A minibinder for an Alteromonadaceae oxidoreductase

A phenylalanine on a loop marks this site on an NAD(P)H-dependent oxidoreductase from Alteromonadaceae. The starting design, a 74-residue minibinder, rests its third helix against that ring and runs a loop along the target's backbone nearby.

Target sequence: MHVIKALNWRYSVKQFSDHKLSQWQLDELLEATRLSPSSYGLQPYKILVISSQTLRERLVPFAFSQQQVSSSSHLLVFATRTDINTSLVDEYVSLASTKKGASPDSLAGYAEMAKSAINGMTKAQREQWAQQQTFVALGNMLTSAAMMEIDTCPIGGFEPDAFDRVLGLEAQQLTTTVICPIGRRDPSDKYGHYEKVRFDKNHLVMEQ

Starting binder: SLRELVREHQELDQDFVLLQAPEEVLESSEEALEAFVARHARKTSPQGLPAAVAIQLLARASGETPEEAARRVS

The two are predicted to dock like this:
């Protein structure tokens, strides 16, 4: 599907049908999401894929009874690393050396720059930066899902501390940033017929 | 009324869900609905937009300033 057509087709679904995504659809969407860019390529996040009906029903109260959390095909939980330090750079350098055949010497300048940038940030700045990377991955997932005709609903109105507790994320140095049910819209969902409201291109886009 | 304000908000809360009350909450007493919205204000990220939206809805319904509503629900 052409990207503009896909982005017009998608909306944030409030009522999902009971349709379950195929494993192939899920795998393709997750692969597209995995390929998201991030600053220095550090990828300071994890994506939890929750299919368990029992677990999702435990989460519904902490999303203020929003039923799409449990009624959708899957719940994606975008969790941000809380341990933003130089070891994160070491993880990436180790991966790059193995996957790309890059020598450690060829990565030394990159590693020093990334470590210096992290060391120069406060804890609050590191958290904000890592959450920004997580939202880039979310945005990429939303577009990729639309191009695959997979429905989504990004949700910011939930209880992060409660999600972290139920999912055991603190012990894994993770915190929930945003959640997103995925699946297939129910045709009765009235929001599927709403007109998108976007500022005109000349309002949002400044040509220099 | 708070119910009317929440229904109006939900018609606009289309792109990135910040606050959506279930129909049974929307059909409940004004007191129960207010408790639901106040819980949003307390339990979402305190400096995030979901909490701010909840505070504005409460303030507009009561005639309070946003600051007054925030103190009342805290």
């Amino acid at each position: 599907m052409h990207v503009i057509k896909a982005l017009n087709w998608r909306y944030s679904v409030k009522q999902f049908s009971d349709h379950k995504l195929s494993q192939w659809q899920l795998d393709e969407l997750l692969e597209a999401t995995r390929l998201s860019p991030s600053s220095y390529g550090l990828q300071p996040y994890k994506i939890l894929v929750i299919s368990s009906q029992t677990l999702r029903e435990r989460l519904v109260p902490f999303a203020f009874s929003q039923q799409q959390v449990s009624s959708s095909s899957h719940l994606l939980v975008f969790a941000t690393r809380t341990d933003i330090n130089t070891s994160l750079v070491d993880e990436y350098v180790s991966l790059a050396s193995t996957k790309k055949g890059a020598s450690p010497d060829s990565l030394a300048g990159y590693a020093e720059m990334a470590k210096s940038a992290i060391n120069g940030m406060t804890k609050a700045q590191r958290e904000q930066w890592a959450q920004q990377q997580t939202f880039v991955a979310l945005g990429n997932m939303l577009t990729s899902a639309a191009m695959m005709e997979i429905d989504t609903c990004p949700i910011g109105g939930f209880e992060p501390d409660a999600f972290d507790r139920v999912l055991g994320l603190e012990a894994q140095q993770l915190t929930t940033t945003v959640i997103c049910p995925i699946g297939r819209r129910d045709p009765s969902d009235k929001y599927g017929h709403y007109e998108k409201v976007r500022f005109d291109k000349n309002h949002l886009v400044m040509e220099q | 009324s708070l119910r009317e304000l929440v229904r109006e908000h939900q018609e606009l809360d289309q792109d990135f869900v910040l606050l959506q009350a279930p129909e049974e909450v929307l059909e409940s007493s004004e007191e129960a609905l207010e408790a639901f919205v106040a819980r949003h204000a307390r339990k979402t990220s305190p400096q995030g937009l979901p909490a701010a939206v909840a505070i504005q809805l409460l303030a507009r319904a009561s005639g309070e300033t946003p600051e007054e509503a925030a103190r009342r629900v805290s």

Every structure and effect on binding described here is computed, not measured. Substitutions are always in the binder, and each trial is made from and compared with the running best.

Trial 1. Problem: Do serine in place of Val17 and arginine in place of Ser45 weaken or strengthen binding? Solution: They strengthen predicted binding and are kept. In the binder's loop, Ser17 retains valine's backbone hydrogen bonds to target Pro154, Gly156 and Gly157, and adds a bond to target Gln66. Arg45 reaches further than serine, lying against target Pro160 and bonding to the target backbone at Thr176. Either substitution could supply the gain.

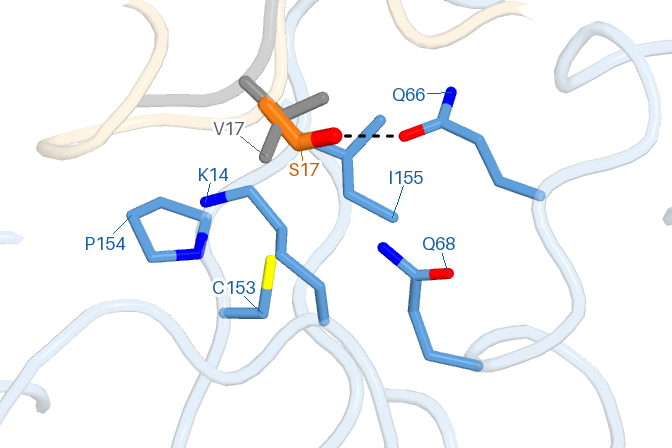
Serine in place of Val17 near target Gln66 and Ile155, with the old side chain gray, the new one orange and target residues blue. Dashes in these pictures mark polar contacts in a single prediction; only those that persist from model to model count as bonds in the text.

Trial 2. Problem: With glycine in place of Glu11 and arginine in place of Ser17, does the binder hold on as well as before? Solution: No, it is predicted to hold less well, and both are dropped. Glycine strips the first helix of a salt bridge to target Lys190 and a hydrogen bond to target Tyr194. Arg17 reaches target Ser12 but gives up target Gln66.

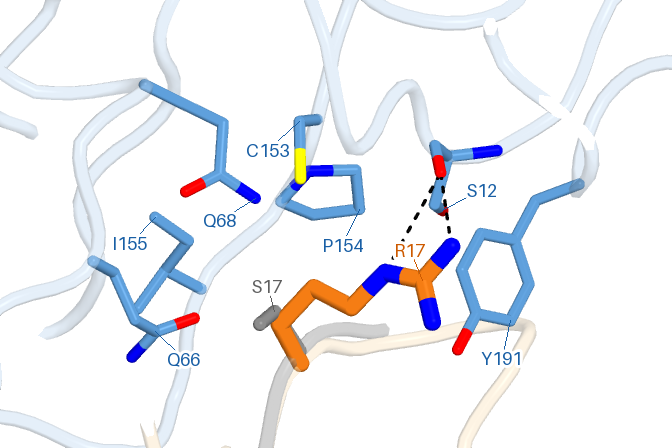
Arginine in place of Ser17, near target Ser12, Gln66 and Cys153.

Trial 3. Problem: Suppose phenylalanine stands in place of His40. What happens to binding? Solution: It is predicted to improve, and Phe40 joins the running best. This third-helix position still meets target Phe64 and now touches target Gly157. A larger, less polar ring plausibly suits that aromatic neighbour.

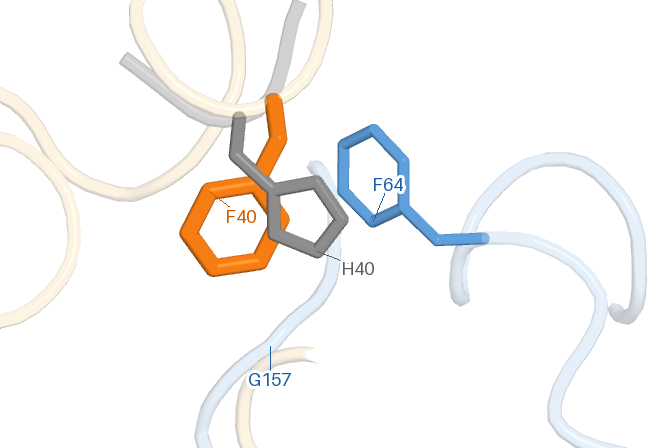
Phenylalanine in place of His40, beside target Phe64 and Gly157.

Trial 4. Problem: Does aspartate in place of Gln20 weaken or strengthen binding? Solution: It weakens predicted binding, so Gln20 stays. This loop glutamine rests against target Lys14 and Gln66 and hydrogen-bonds to target Tyr191. The shorter aspartate loses that bond, and its new salt bridge to target Lys14 apparently fails to compensate.

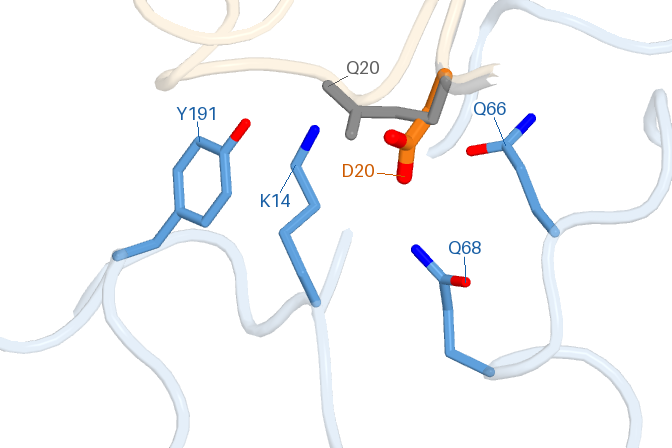
Aspartate in place of Gln20, near target Lys14, Gln66 and Tyr191.

Trial 5. Problem: With phenylalanine in place of Gln20, does the binder hold on as well? Solution: No, its modelled hold is weaker, and the substitution is discarded. The ring touches target Lys14, Gln66 and Tyr191 but cannot make glutamine's hydrogen bond, suggesting that packing alone is insufficient here.

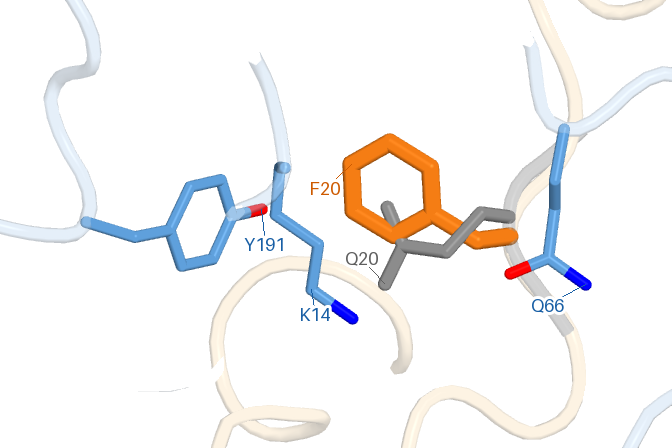
Phenylalanine in place of Gln20, with target Lys14, Gln66 and Tyr191.

Trial 6. Problem: Suppose tyrosine stands in place of Pro22 and tryptophan in place of Thr44. What happens to binding? Solution: It is predicted to weaken greatly, and neither is kept. In the running best, Pro22 touches target Ser65, and Thr44 bonds to the target backbone at Gly156 and Phe158. Big rings may crowd these loop positions, but the variant cannot be placed reliably, so its contacts are unknown.

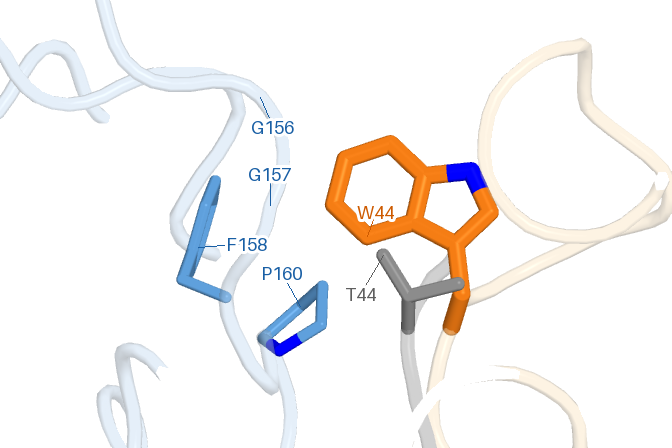
Tryptophan in place of Thr44, with target Gly156, Gly157 and Phe158.

Trial 7. Problem: Do threonine in place of Ser17, isoleucine in place of Leu18 and arginine in place of Gln56 weaken or strengthen binding? Solution: They sharply weaken predicted binding, and all are dropped. Thr17 gains a hydrogen bond to target Lys14 but loses those to target Gln66, Gln68 and Gly157. Ile18 only grazes target Gly156, where leucine sits snugly. Branching near the backbone may distort this loop. Position 56, in the fourth helix, makes no lasting contact either way.

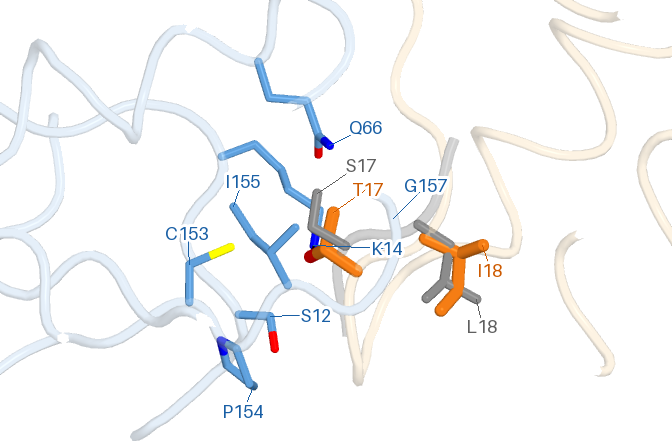
Threonine in place of Ser17 and isoleucine in place of Leu18, near target Lys14, Gln66 and Gly157.

Trial 8. Problem: With valine in place of Arg39 and tyrosine in place of Phe40, does the binder hold on as well? Solution: Yes, about as well in the prediction, and the running best stands. Val39 forfeits a salt bridge to target Glu159, while Tyr40 keeps target Phe64 but loses target Gly157. Neither lost contact seems essential.

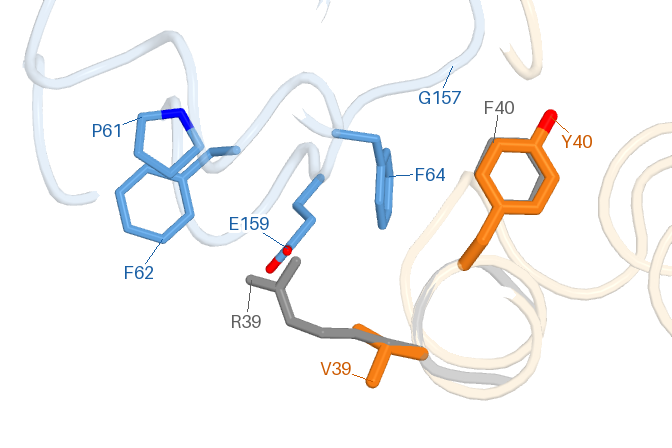
Valine in place of Arg39 and tyrosine in place of Phe40, near target Phe64, Gly157 and Glu159.

Trial 9. Problem: Suppose valine stands in place of Ser17 and aspartate in place of Arg39. What happens to binding? Solution: It is expected to weaken, so neither is adopted. Valine cannot make serine's hydrogen bonds to target Gln66 and Gln68. Asp39 loses the salt bridge to target Glu159. Since trial 8 tolerates that loss, the missing hydroxyl or repulsion between the acids is the likelier cause.

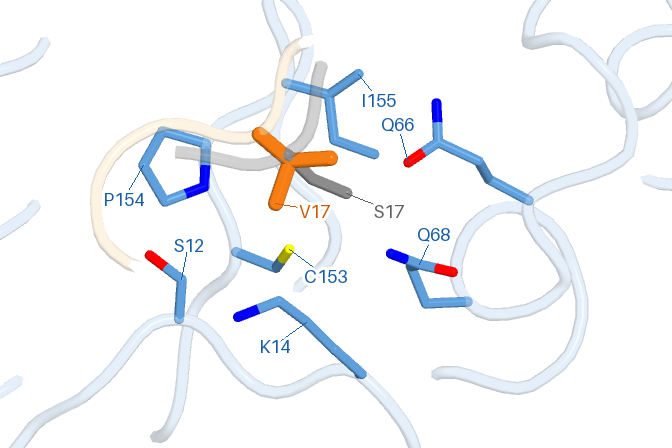
Valine in place of Ser17, near target Gln66, Gln68 and Ile155.

Trial 10. Problem: Do glycine in place of Gln47 and glutamate in place of Leu49 weaken or strengthen binding? Solution: They strengthen computed binding and are carried forward. Neither loop position 47 nor fourth-helix position 49 steadily touches the target, before or after, so their contacts do not explain the gain. Nearby, binder Thr44 gains contact with target Phe64, and binder Pro50 with target Gly156.

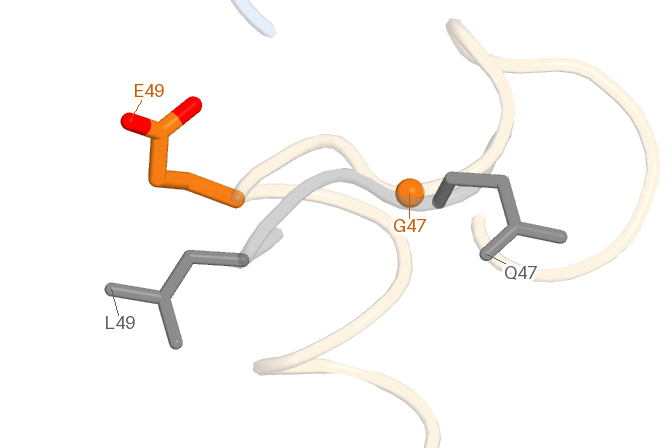
Glycine in place of Gln47 and glutamate in place of Leu49, with no target residue close enough to draw.

Trial 11. Problem: With methionine in place of Gln10, tryptophan in place of Phe36 and leucine in place of Lys43, does the binder hold on as well? Solution: Yes, and even better by prediction, so all are kept. Their partners are unchanged: Met10 makes a backbone hydrogen bond to target Tyr191, while in the third helix Trp36 meets target Phe64 and Leu43 meets target Glu159. A broader ring or leucine's preference for helices may help, but no substitution can be credited alone.

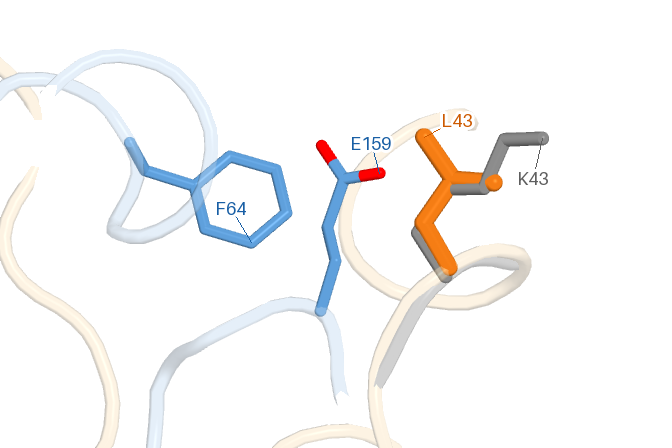
Leucine in place of Lys43, near target Phe64 and Glu159.

Trial 12. Problem: Suppose asparagine stands in place of Ser17, methionine in place of Gln20 and aspartate in place of Phe40. What happens to binding? Solution: It is predicted to fall steeply, and none is retained. Asn17 and Met20 keep the existing loop contacts, with Asn17 adding target Lys14. Asp40 loses target Gly157 and puts a charge against target Phe64, a plausible but unproven cause.

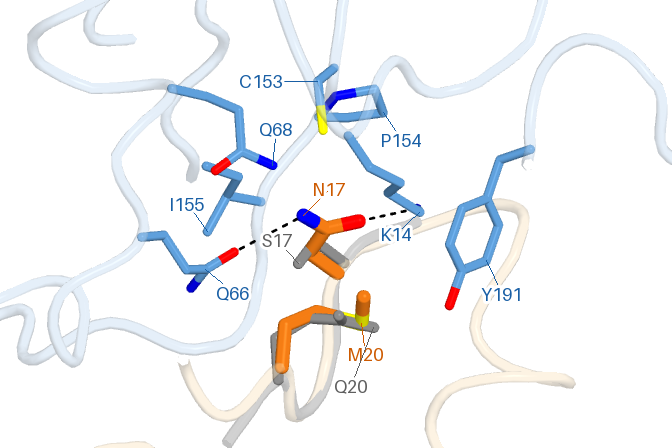
Asparagine in place of Ser17 and methionine in place of Gln20, near target Lys14 and Gln66.

Trial 13. Problem: Do tryptophan in place of Glu11 and isoleucine in place of Thr44 weaken or strengthen binding? Solution: They greatly weaken modelled binding and are set aside. Trp11 leans on target Tyr194, sacrificing the hydrogen bond to it and the salt bridge to target Lys190. Ile44 keeps threonine's contacts and adds target Phe158. As in trial 2, losing the glutamate may matter.

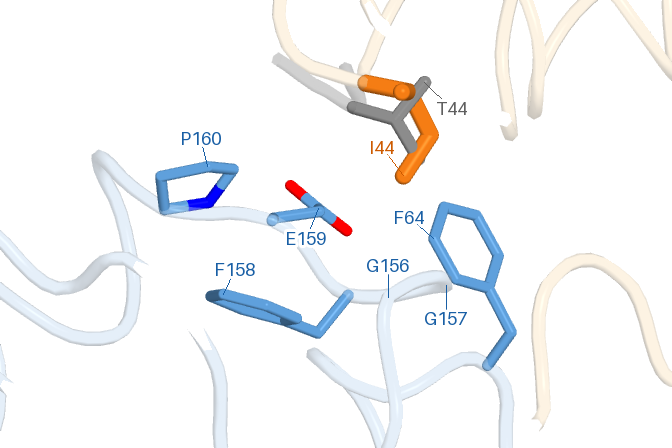
Isoleucine in place of Thr44, near target Phe64, Gly157 and Phe158.

Trial 14. Problem: With phenylalanine in place of Leu43, does the binder hold on as well? Solution: No, its predicted hold is far weaker, so Leu43 stays. Both side chains rest against target Glu159, which leaves the drop unexplained. The rigid ring may simply fit poorly.

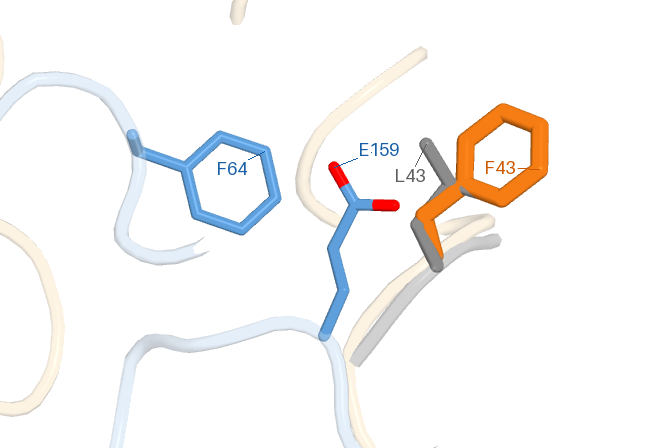
Phenylalanine in place of Leu43, near target Phe64 and Glu159.

Trial 15. Problem: Suppose phenylalanine stands in place of Gln20 and tyrosine in place of Trp36. What happens to binding? Solution: It is expected to weaken greatly, and both are rejected. Phe20, already unfavorable alone, keeps target Gln66 but exchanges target Lys14 for Ser65. Tyr36 trades packing against target Phe64 for a hydrogen bond to its backbone, perhaps compounding the loss.

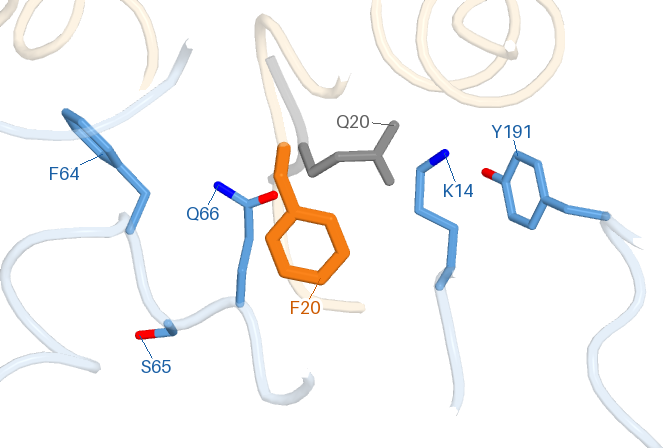
Phenylalanine in place of Gln20, near target Lys14, Ser65 and Gln66.

Trial 16. Problem: Do prolines in place of Met10 and Gln20 weaken or strengthen binding? Solution: They severely weaken predicted binding and are dropped. No trustworthy arrangement emerges, so the fate of the contacts with target Tyr191, Lys14 and Gln66 is unknown. Proline lacks a backbone amide hydrogen and restricts rotation, which could disturb the first helix or the loop.

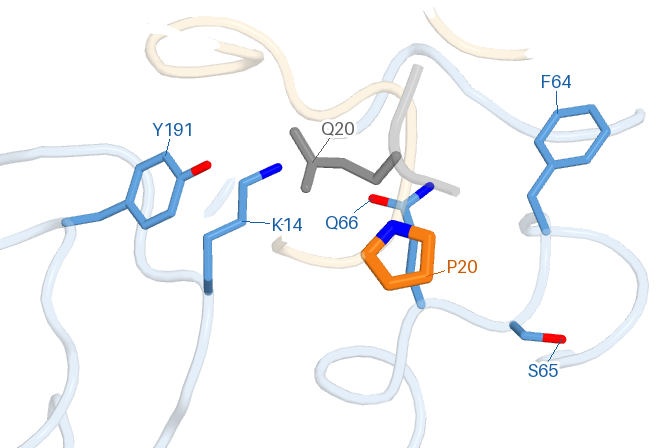
Proline in place of Gln20, with target Lys14, Gln66 and Tyr191.

The overall best comes from trial 11 and is predicted to bind far better than the start. It carries Met10, Ser17, Trp36, Phe40, Leu43, Arg45, Gly47 and Glu49.

Final binder: SLRELVREHMELDQDFSLLQAPEEVLESSEEALEAWVARFARLTRPGGEPAAVAIQLLARASGETPEEAARRVS

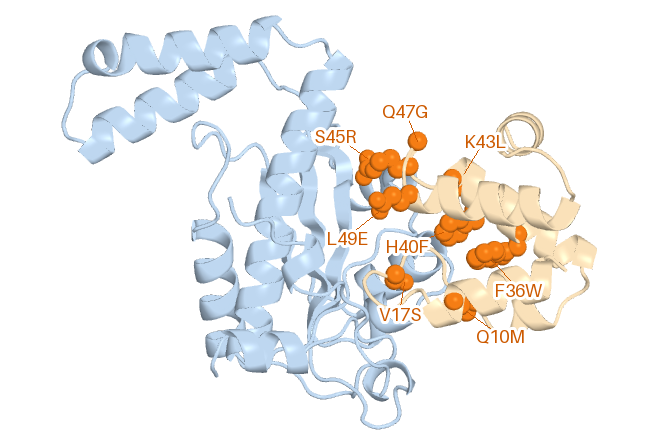
The final complex, with the target pale blue, the binder pale orange and side chains that differ from the start as orange spheres.

The predictions favor a binder loop paired with the target backbone at Pro154, Gly156 and Gly157, with a small, polar serine at 17 and glutamine at 20, both beside target Gln66. The best design also sets Glu11 and Asp15 against target Lys190 and Arg198, and Phe16 against target Phe135 and Leu138, although positions 15 and 16 are never varied. Around target Phe64, the predictions favor aromatic rings at binder positions 36 and 40, together with leucine at 43, threonine at 44 and a long arginine at 45. They disfavor aspartate at 20 and phenylalanine at 20 or 43. Less certainly, because these substitutions come in combinations, they disfavor removing Glu11, branching near the backbone at 17 and 18, acids at 39 or 40, large rings at 22 and 44, and proline at 10 and 20.